The nanobody covered a patch of Chitinophagaceae protein GrpE made mostly of strands and the loops between them, where exposed hydrophobic side chains lay among charged ones. All structures and binding effects here were model predictions, and experiments might disagree.

The target sequence was: MHEKEVKNQAEHDELPVDTNEEANPVYQEENLQPQEENVESDGNETEKIKAELSEQKDKYIRLFAEFDNYKRRTSREAMELRQTAGKEIIISMLDILDDMDRAEQQLKESNVDAAISDGVLLVFDKFRKTLQSRGLKPIETLHSDFDVEKDEAVSEIEVPDKKLKGKVVAELQKGYMLNDKLIRFAKVVVGK

The starting nanobody was: QVQLVESGGGSAQPGGSLRLSCAVSGSIFNILFMGWFRQAPGKQRELVARIEVKTGITNYADSVKGRFTISRDNGWNTVYLQSNSLKPEDSAVYYCNVVEIIRKSLDIPEYWGQGTQVTVSS

Modelled complex:
Amino acid sequence: MHEKEVKNQAEHDELPVDTNEEANPVYQEENLQPQEENVESDGNETEKIKAELSEQKDKYIRLFAEFDNYKRRTSREAMELRQTAGKEIIISMLDILDDMDRAEQQLKESNVDAAISDGVLLVFDKFRKTLQSRGLKPIETLHSDFDVEKDEAVSEIEVPDKKLKGKVVAELQKGYMLNDKLIRFAKVVVGK
Amino acid sequence: QVQLVESGGGSAQPGGSLRLSCAVSGSIFNILFMGWFRQAPGKQRELVARIEVKTGITNYADSVKGRFTISRDNGWNTVYLQSNSLKPEDSAVYYCNVVEIIRKSLDIPEYWGQGTQVTVSS
Repeated sequence: MHEKEVKNQAEHDELPVDTNEEANPVYQEENLQPQEENVESDGNETEKIKAELSEQKDKYIRLFAEFDNYKRRTSREAMELRQTAGKEIIISMLDILDDMDRAEQQLKESNVDAAISDGVLLVFDKFRKTLQSRGLKPIETLHSDFDVEKDEAVSEIEVPDKKLKGKVVAELQKGYMLNDKLIRFAKVVVGK
Repeated sequence: QVQLVESGGGSAQPGGSLRLSCAVSGSIFNILFMGWFRQAPGKQRELVARIEVKTGITNYADSVKGRFTISRDNGWNTVYLQSNSLKPEDSAVYYCNVVEIIRKSLDIPEYWGQGTQVTVSS
């Protein structure tokens, strides 16, 4: 189905175009009589103008509503983008955070000079705090109930107390949230 | 190779006490749990007590709460079970158990001792 007939106002409206001859644009006038047009033209012309005014008002209201919806949506999208900017870069750093956690454990279990280990740990803490300032937060898992929304159970281990069944008894890999959105599940061991 | 050697088993009278020891040696780096299991004749092995090495948090089976105490000597890689107010139903072979955590491979391998007999007179 090609086109429904579309109103082409731009080309129909004009005639002796050079200047201000608006009265002549009624080009179906070859059928019109001058005297009737004077009196009834005022009535018909007024109703035609009112109908066109109403149509333009409706179009304006729709355009305004569409623009307002666009502005609200765009503002919301811009806020979301700011909150998640650099997400992929931060995700790539999670493996580094894991390596730092392992290195910290090794320092605690070794006989390394306290001055050296304290210096290294200060650097690790600064890096963690820098990422936290960008909205990165580790998920608290150890000794909590297993939660399928944030935890992945990799292994299960027998526990001596029934109260520990279904609880996280060890964390193999930290999970993380970025601006309250999950970006990596914690990998945990659950009591059984 | 990891080796667990239990000691301190033996005979006791009802209401008596024994202190079990387990020495851990070999190539083991990150111990997650140290604990004690026991197995009476004709019964399944049961977990009695466990200590989480990093935090010192202890957990006990209901049957031994208030009577048994698990502890660790950090300098010696040794875990102890102080067993007080012993009952005839505590008679069993007691096994040391160590759970390692290997985060790089996401694994928790377990190691077992040979066991030590505890006998409480009926």

Numbering ran sequentially along each chain, without an antibody scheme. The binder's CDR3 lay across target strand residues, including Ile157, Leu172 and Val189, while CDR1 met Val169 and Ala170. CDR2 and the framework covered the target's Glu158 to Leu164 stretch, and CDR2 also reached His143. Each variant carried two binder mutations and was compared with the current lead, initially this starting design.

Introduced into the binder, Ile57Leu and Arg103Leu severely compromised predicted affinity, leaving no reliable pose. Ile57 in CDR2 had only grazed target His143, whereas Arg103 in CDR3 had rested on Leu172 and hydrogen-bonded to the Glu171 backbone. A leucine side chain cannot donate that bond, which may have mattered.

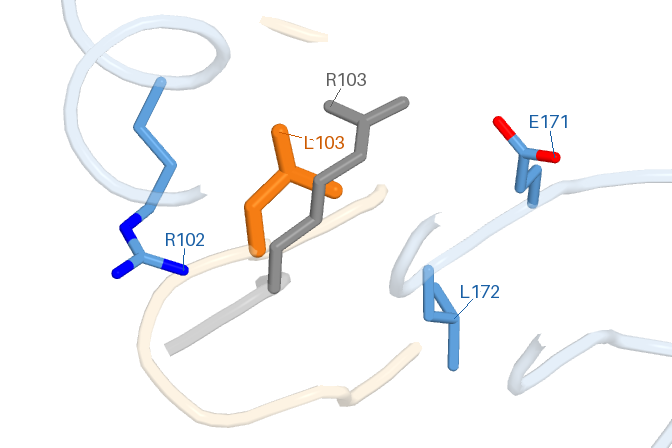
Arg103Leu near target Glu171 and Leu172, with the old side chain gray, the new one orange and target residues blue. In every panel, a dashed line is a polar contact in that particular model; a bond that most other predictions lack is treated as absent in the text.

Leu32Ile with Ser105Arg was computed to be positive for binding, and became the current lead. Position 32 in CDR1 loosened its contact with target Ala170, Phe33 lost Ile157, and neither residue at 105 in CDR3 touched the target consistently. The contacts did not explain the gain.

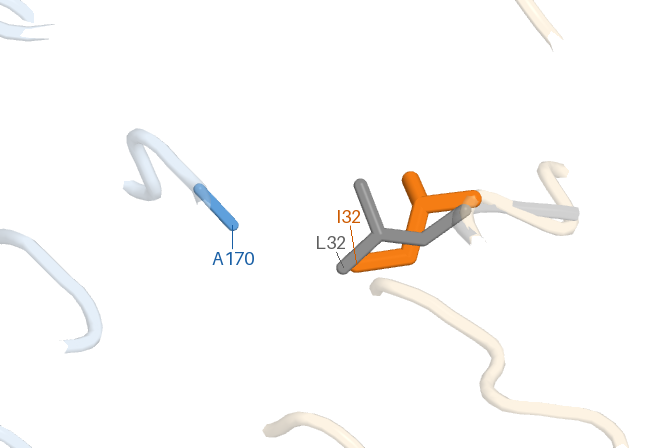
Leu32Ile beside target Ala170.

With Ile32Leu and Lys54Arg in place, the target was predicted to be engaged about as well as by the current lead, which was retained. Leucine restored the packing against target Ala170, and Phe33 regained Ile157. In CDR2, Lys54 had brushed target Gln105, and arginine brushed Glu109 too. These extra contacts brought no net benefit.

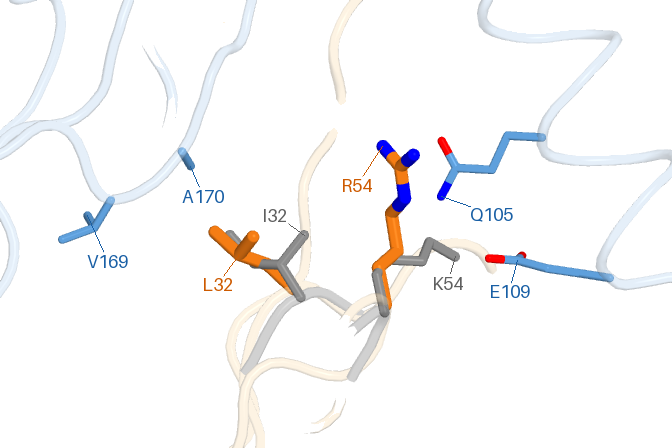
Lys54Arg and Ile32Leu with target Gln105, Glu109, Val169 and Ala170.

Introducing Arg103Phe and Leu106Ala greatly decreased predicted affinity, and no dependable complex emerged. Both original CDR3 residues had leaned on target Leu172, with Leu106 also meeting Lys187. Alanine probably left that surface uncovered, while phenylalanine could not replace arginine's hydrogen bond.

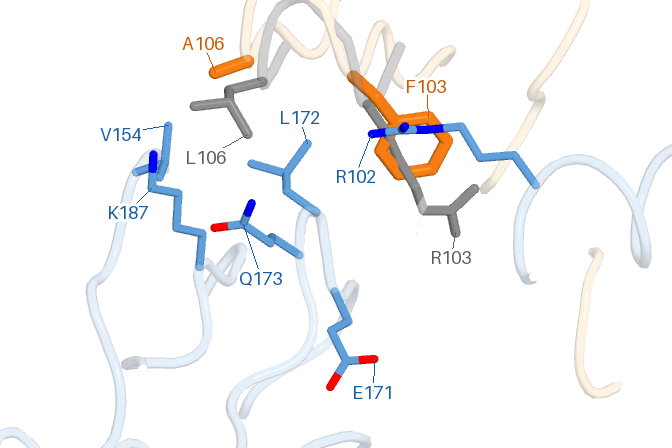
Arg103Phe and Leu106Ala near target Glu171, Leu172 and Lys187.

Phe33Leu and Ile108Leu gave a badly compromised predicted affinity and an uncertain placement. Phe33 in CDR1 had sat against target Val169, and Ile108 in CDR3 against Ile157 and Val189. Both replacements were still hydrophobic, suggesting that shape mattered at one or both sites.

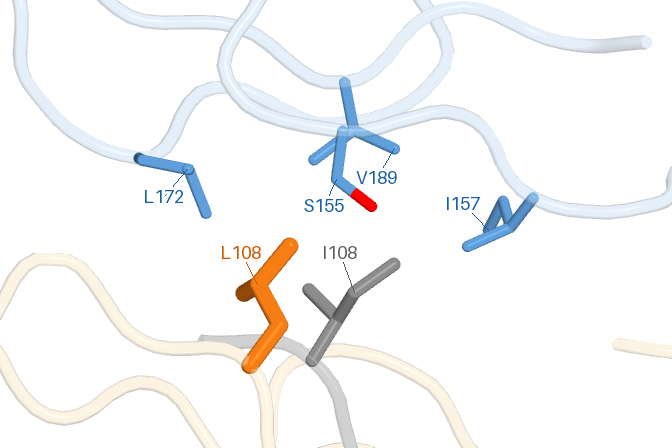
Ile108Leu with target Ile157, Leu172 and Val189.

The computed outcome of Lys54Ser with Ile108Phe was strongly negative, with no trustworthy pose. Serine gave up only a light touch on target Gln105. The likelier difficulty was fitting a rigid ring where isoleucine had nestled against target Ile157 and Val189.

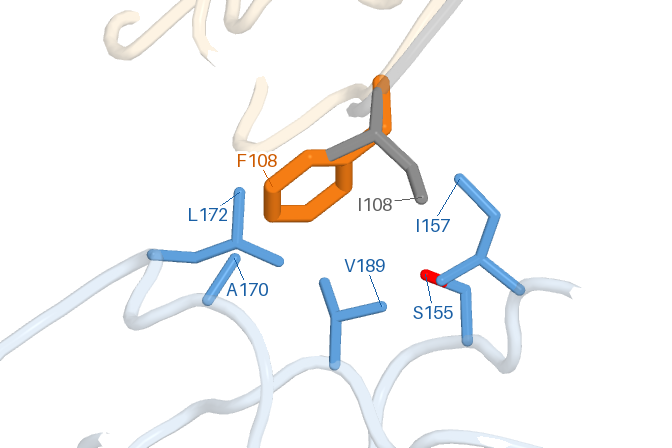
Ile108Phe, overlaid on the earlier pose, near target Ile157 and Val189.

With Asn59Arg and Leu106Ile in place, modelled engagement was far worse and the binder's position unresolved. Asn59 in CDR2 had fitted against target Pro160 and Leu164, where a long, charged arginine might have been awkward. Isoleucine also moved the branch point of the side chain covering target Leu172 and Lys187.

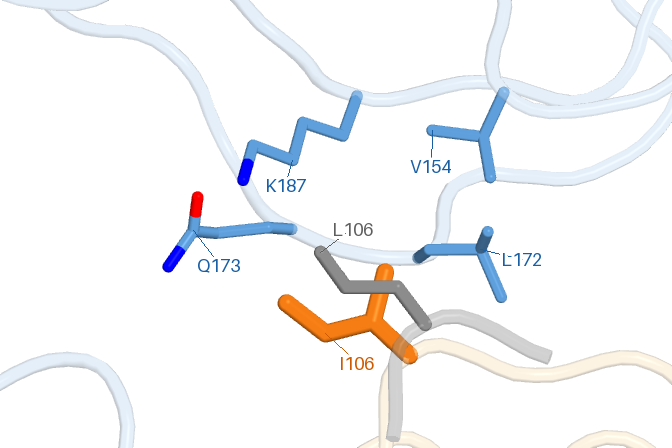
Leu106Ile near target Val154, Leu172 and Lys187.

Introducing Ile57Ala and Ile108Trp sharply lowered predicted affinity, and no convincing pose remained. Alanine shortened a residue with only marginal contact to target His143. Tryptophan put the largest side chain of all against target Ile157 and Val189, plausibly crowding the strands.

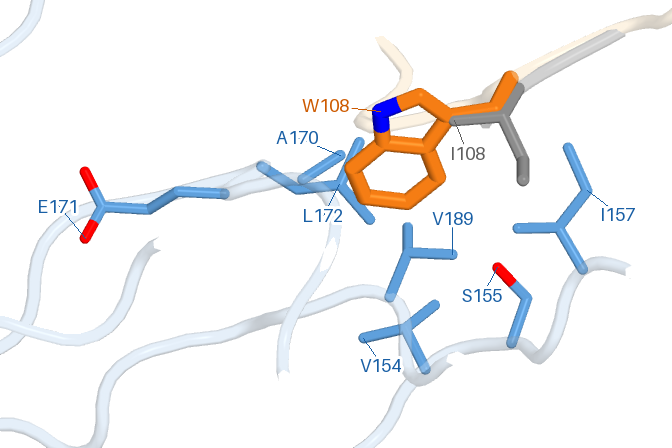
Ile108Trp, overlaid on the earlier pose, near target Ile157, Leu172 and Val189.

Phe33Trp and Leu106Ser left predicted affinity heavily compromised, without a settled complex. Tryptophan kept an aromatic ring for target Val169 but needed more room. Small, polar serine could hardly replace leucine's packing against target Leu172 and Lys187. Either change could have been responsible.

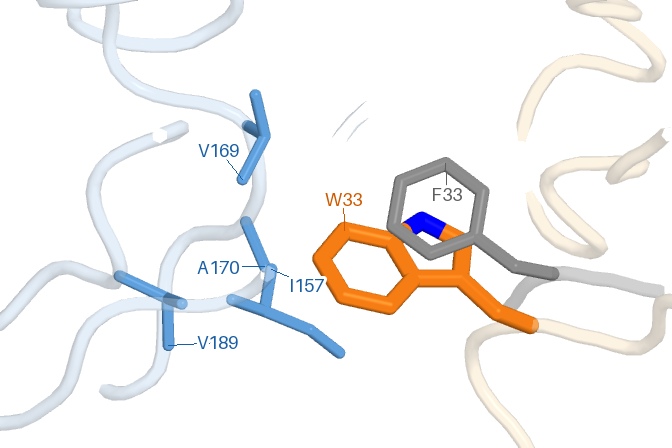
Phe33Trp with target Ile157, Val169 and Ala170.

Glu52Gln with Ile108Met was computed to be very negative for binding, again without a reliable placement. Glu52 in CDR2 had hydrogen-bonded to target His143, and glutamine kept its size but removed its charge. Flexible methionine was another unsuccessful replacement for Ile108, hinting that target Ile157 and Val189 suited a compact, beta-branched partner.

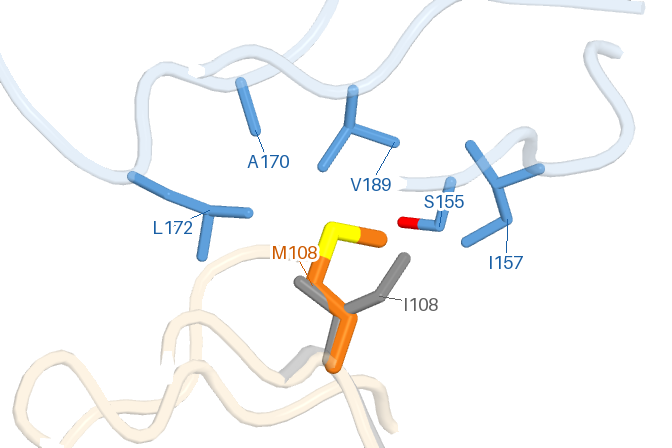
Ile108Met, overlaid on the earlier pose, near target Ile157 and Val189.

With Val99His and Ile101Phe in CDR3, the target was predicted to be engaged worse than by the current lead. The new rings still met target Ile157 and Leu172 respectively, but the binder shifted. Its Ile32 gained Leu172 and Phe33 gained Ile157 and Ala170, while Arg103 lost Glu171 and Leu172, and Ile108 lost Ile157. The added bulk apparently traded CDR3 contacts for CDR1 contacts, at a net cost.

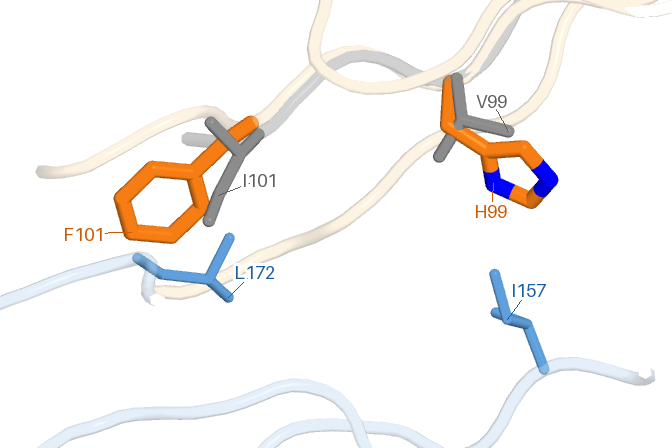
Ile101Phe and Val99His with target Ile157 and Leu172, the old binder overlaid on the new pose.

Introducing Phe33Val and Arg103Asp caused a large drop in predicted affinity and left the pose undetermined. Valine offered target Val169 much less surface than the ring had. Aspartate shortened the side chain lying on target Leu172 and placed a negative charge near Glu171, possibly adding repulsion.

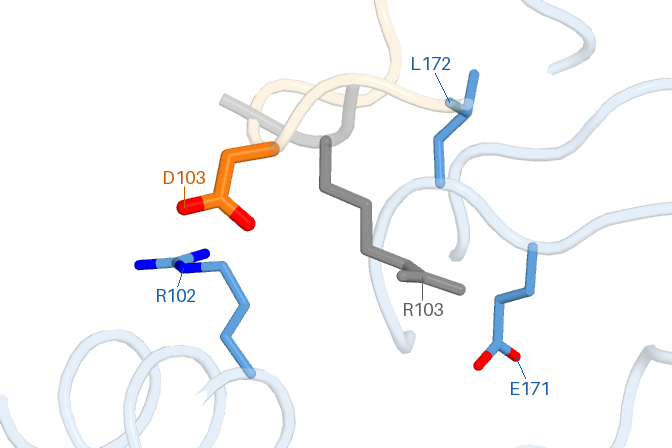
Arg103Asp, overlaid on the earlier pose, near target Glu171 and Leu172.

Val99Leu and Leu106Arg gave a greatly compromised predicted affinity, with no credible complex. Leucine enlarged the residue resting on target Ile157. Arginine brought a positive charge to a hydrophobic contact with target Leu172, right beside the positive Lys187, and that seemed a poor match.

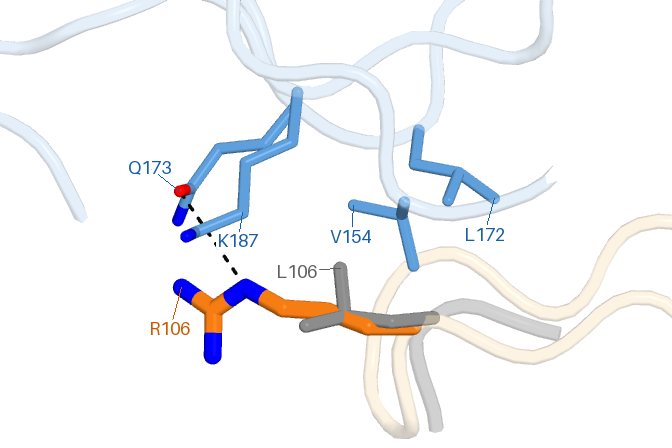
Leu106Arg near target Leu172, Gln173 and Lys187.

Lys54Asn with Leu106Ile was computed to be negative for binding, although a pose survived. Asparagine grazed target Gln105 as lysine had. Ile106 kept target Leu172 and Lys187 and added Val154, but the binder's Ile108 lost Ile157. Since isoleucine could be accommodated here, the earlier collapse with Leu106Ile probably owed more to Asn59Arg.

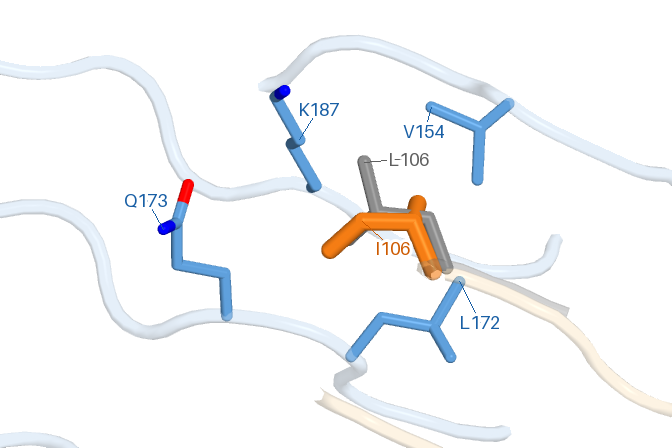
Leu106Ile with target Val154, Leu172 and Lys187.

With Phe33Leu and Arg50Glu in place, predicted engagement was much worse, and the binder could not be placed reliably. Arg50 in CDR2 had hydrogen-bonded to the backbone of target Glu158. Glutamate could not donate that bond and brought like charges together, while leucine again removed the ring from target Val169.

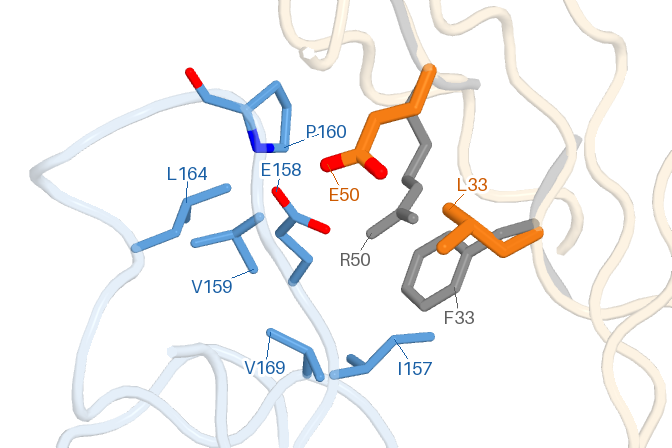
Arg50Glu and Phe33Leu, overlaid on the earlier pose, near target Glu158 and Val169.

Introducing Lys54Arg and Glu110Gln increased predicted affinity, and this variant became the current lead. Arginine merely skimmed target Gln105, as lysine had, and position 110 in CDR3 eased away from target Ile157. Removing a negative charge near an acidic surface may have helped. Lys54Arg had earlier given no net gain alongside a different mutation, so the credit could not be assigned.

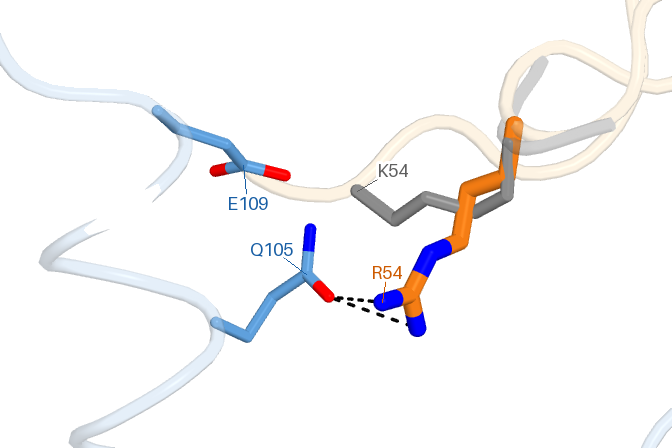
Lys54Arg near target Gln105 and Glu109.

Ile28Thr and Ile101Glu improved predicted affinity, and both were carried forward. Position 28 in CDR1 made no lasting target contact before or after. Glu101 lay against target Leu172 as isoleucine had, presumably through its methylene groups, while the binder's Arg103 lost its hydrogen bond to Glu171. The contacts offered no clear reason for the gain, but showed that this bond was dispensable here.

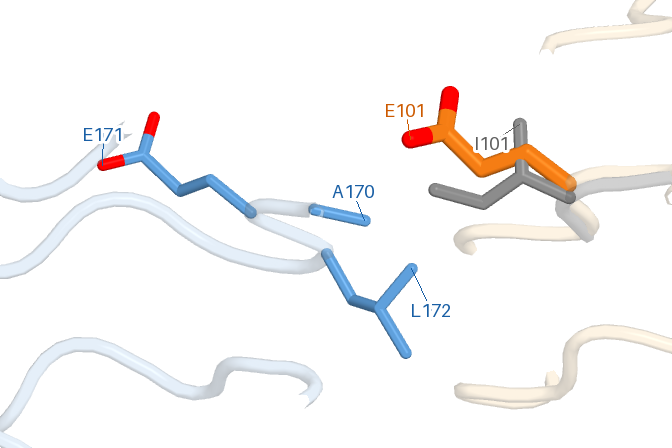
Ile101Glu with target Ala170, Glu171 and Leu172.

The computed result for Phe33Leu with Arg103Pro was strongly negative, with no stable placement. Target Val169 again lost its aromatic partner. Arg103 had still been lying along target Leu172, and proline would both shorten that reach and constrain the CDR3 backbone.

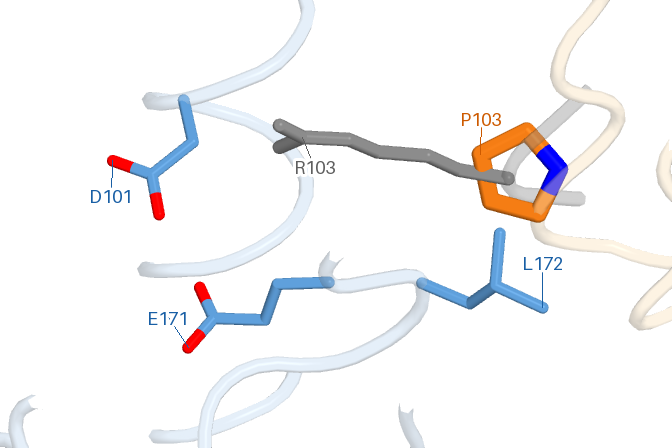
Arg103Pro near target Asp101, Glu171 and Leu172.

The best design was therefore the one carrying Ile28Thr, Leu32Ile, Lys54Arg, Ile101Glu, Ser105Arg and Glu110Gln. It was predicted to bind far better than the start, with a moderately confident interface. In its final model, Arg54 packed against target Gln105 and formed a salt bridge with Glu109, which also hydrogen-bonded to the backbone of binder Asn30.

Its sequence was: QVQLVESGGGSAQPGGSLRLSCAVSGSTFNIIFMGWFRQAPGKQRELVARIEVRTGITNYADSVKGRFTISRDNGWNTVYLQSNSLKPEDSAVYYCNVVEEIRKRLDIPQYWGQGTQVTVSS

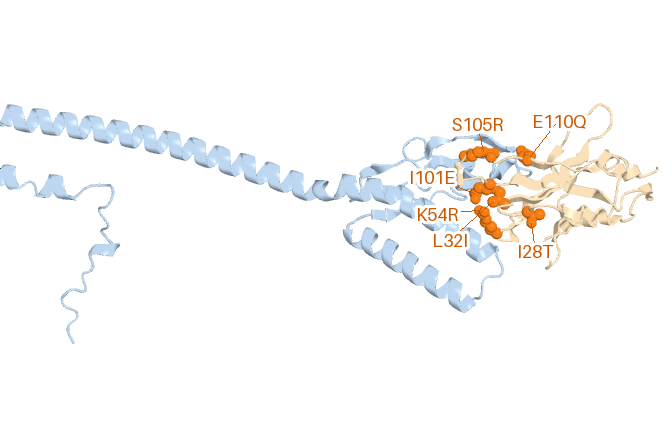
The final complex, with the target pale blue, the binder pale orange and side chains differing from the start as orange spheres.

The predictions favored keeping a closely fitted hydrophobic core: binder Phe33 on target Val169, Val99 on Ile157, Leu106 on Leu172 and Lys187, and Ile108 on Ile157 and Val189. They also favored the long Arg103 over target Leu172, while position 101 accepted glutamate. Around that core, the leading designs kept Arg50 bonded to the target's Glu158 backbone, Glu52 to His143, and Asn59 against Pro160 and Leu164. Framework Leu47 covered target Val159 and Pro160, and Lys65 paired with Asp161, although binder Asp62 remained close to that same negative charge.

Because mutations came in pairs, these preferences remained inferences. The predicted gains came from pairs that changed the rim or added polarity, including an arginine at 54 within reach of target Glu109. The predictions argued against enlarging, shrinking or reshaping the core side chains, even conservatively, and against placing negative charge near target Glu158 or positive charge beside Lys187.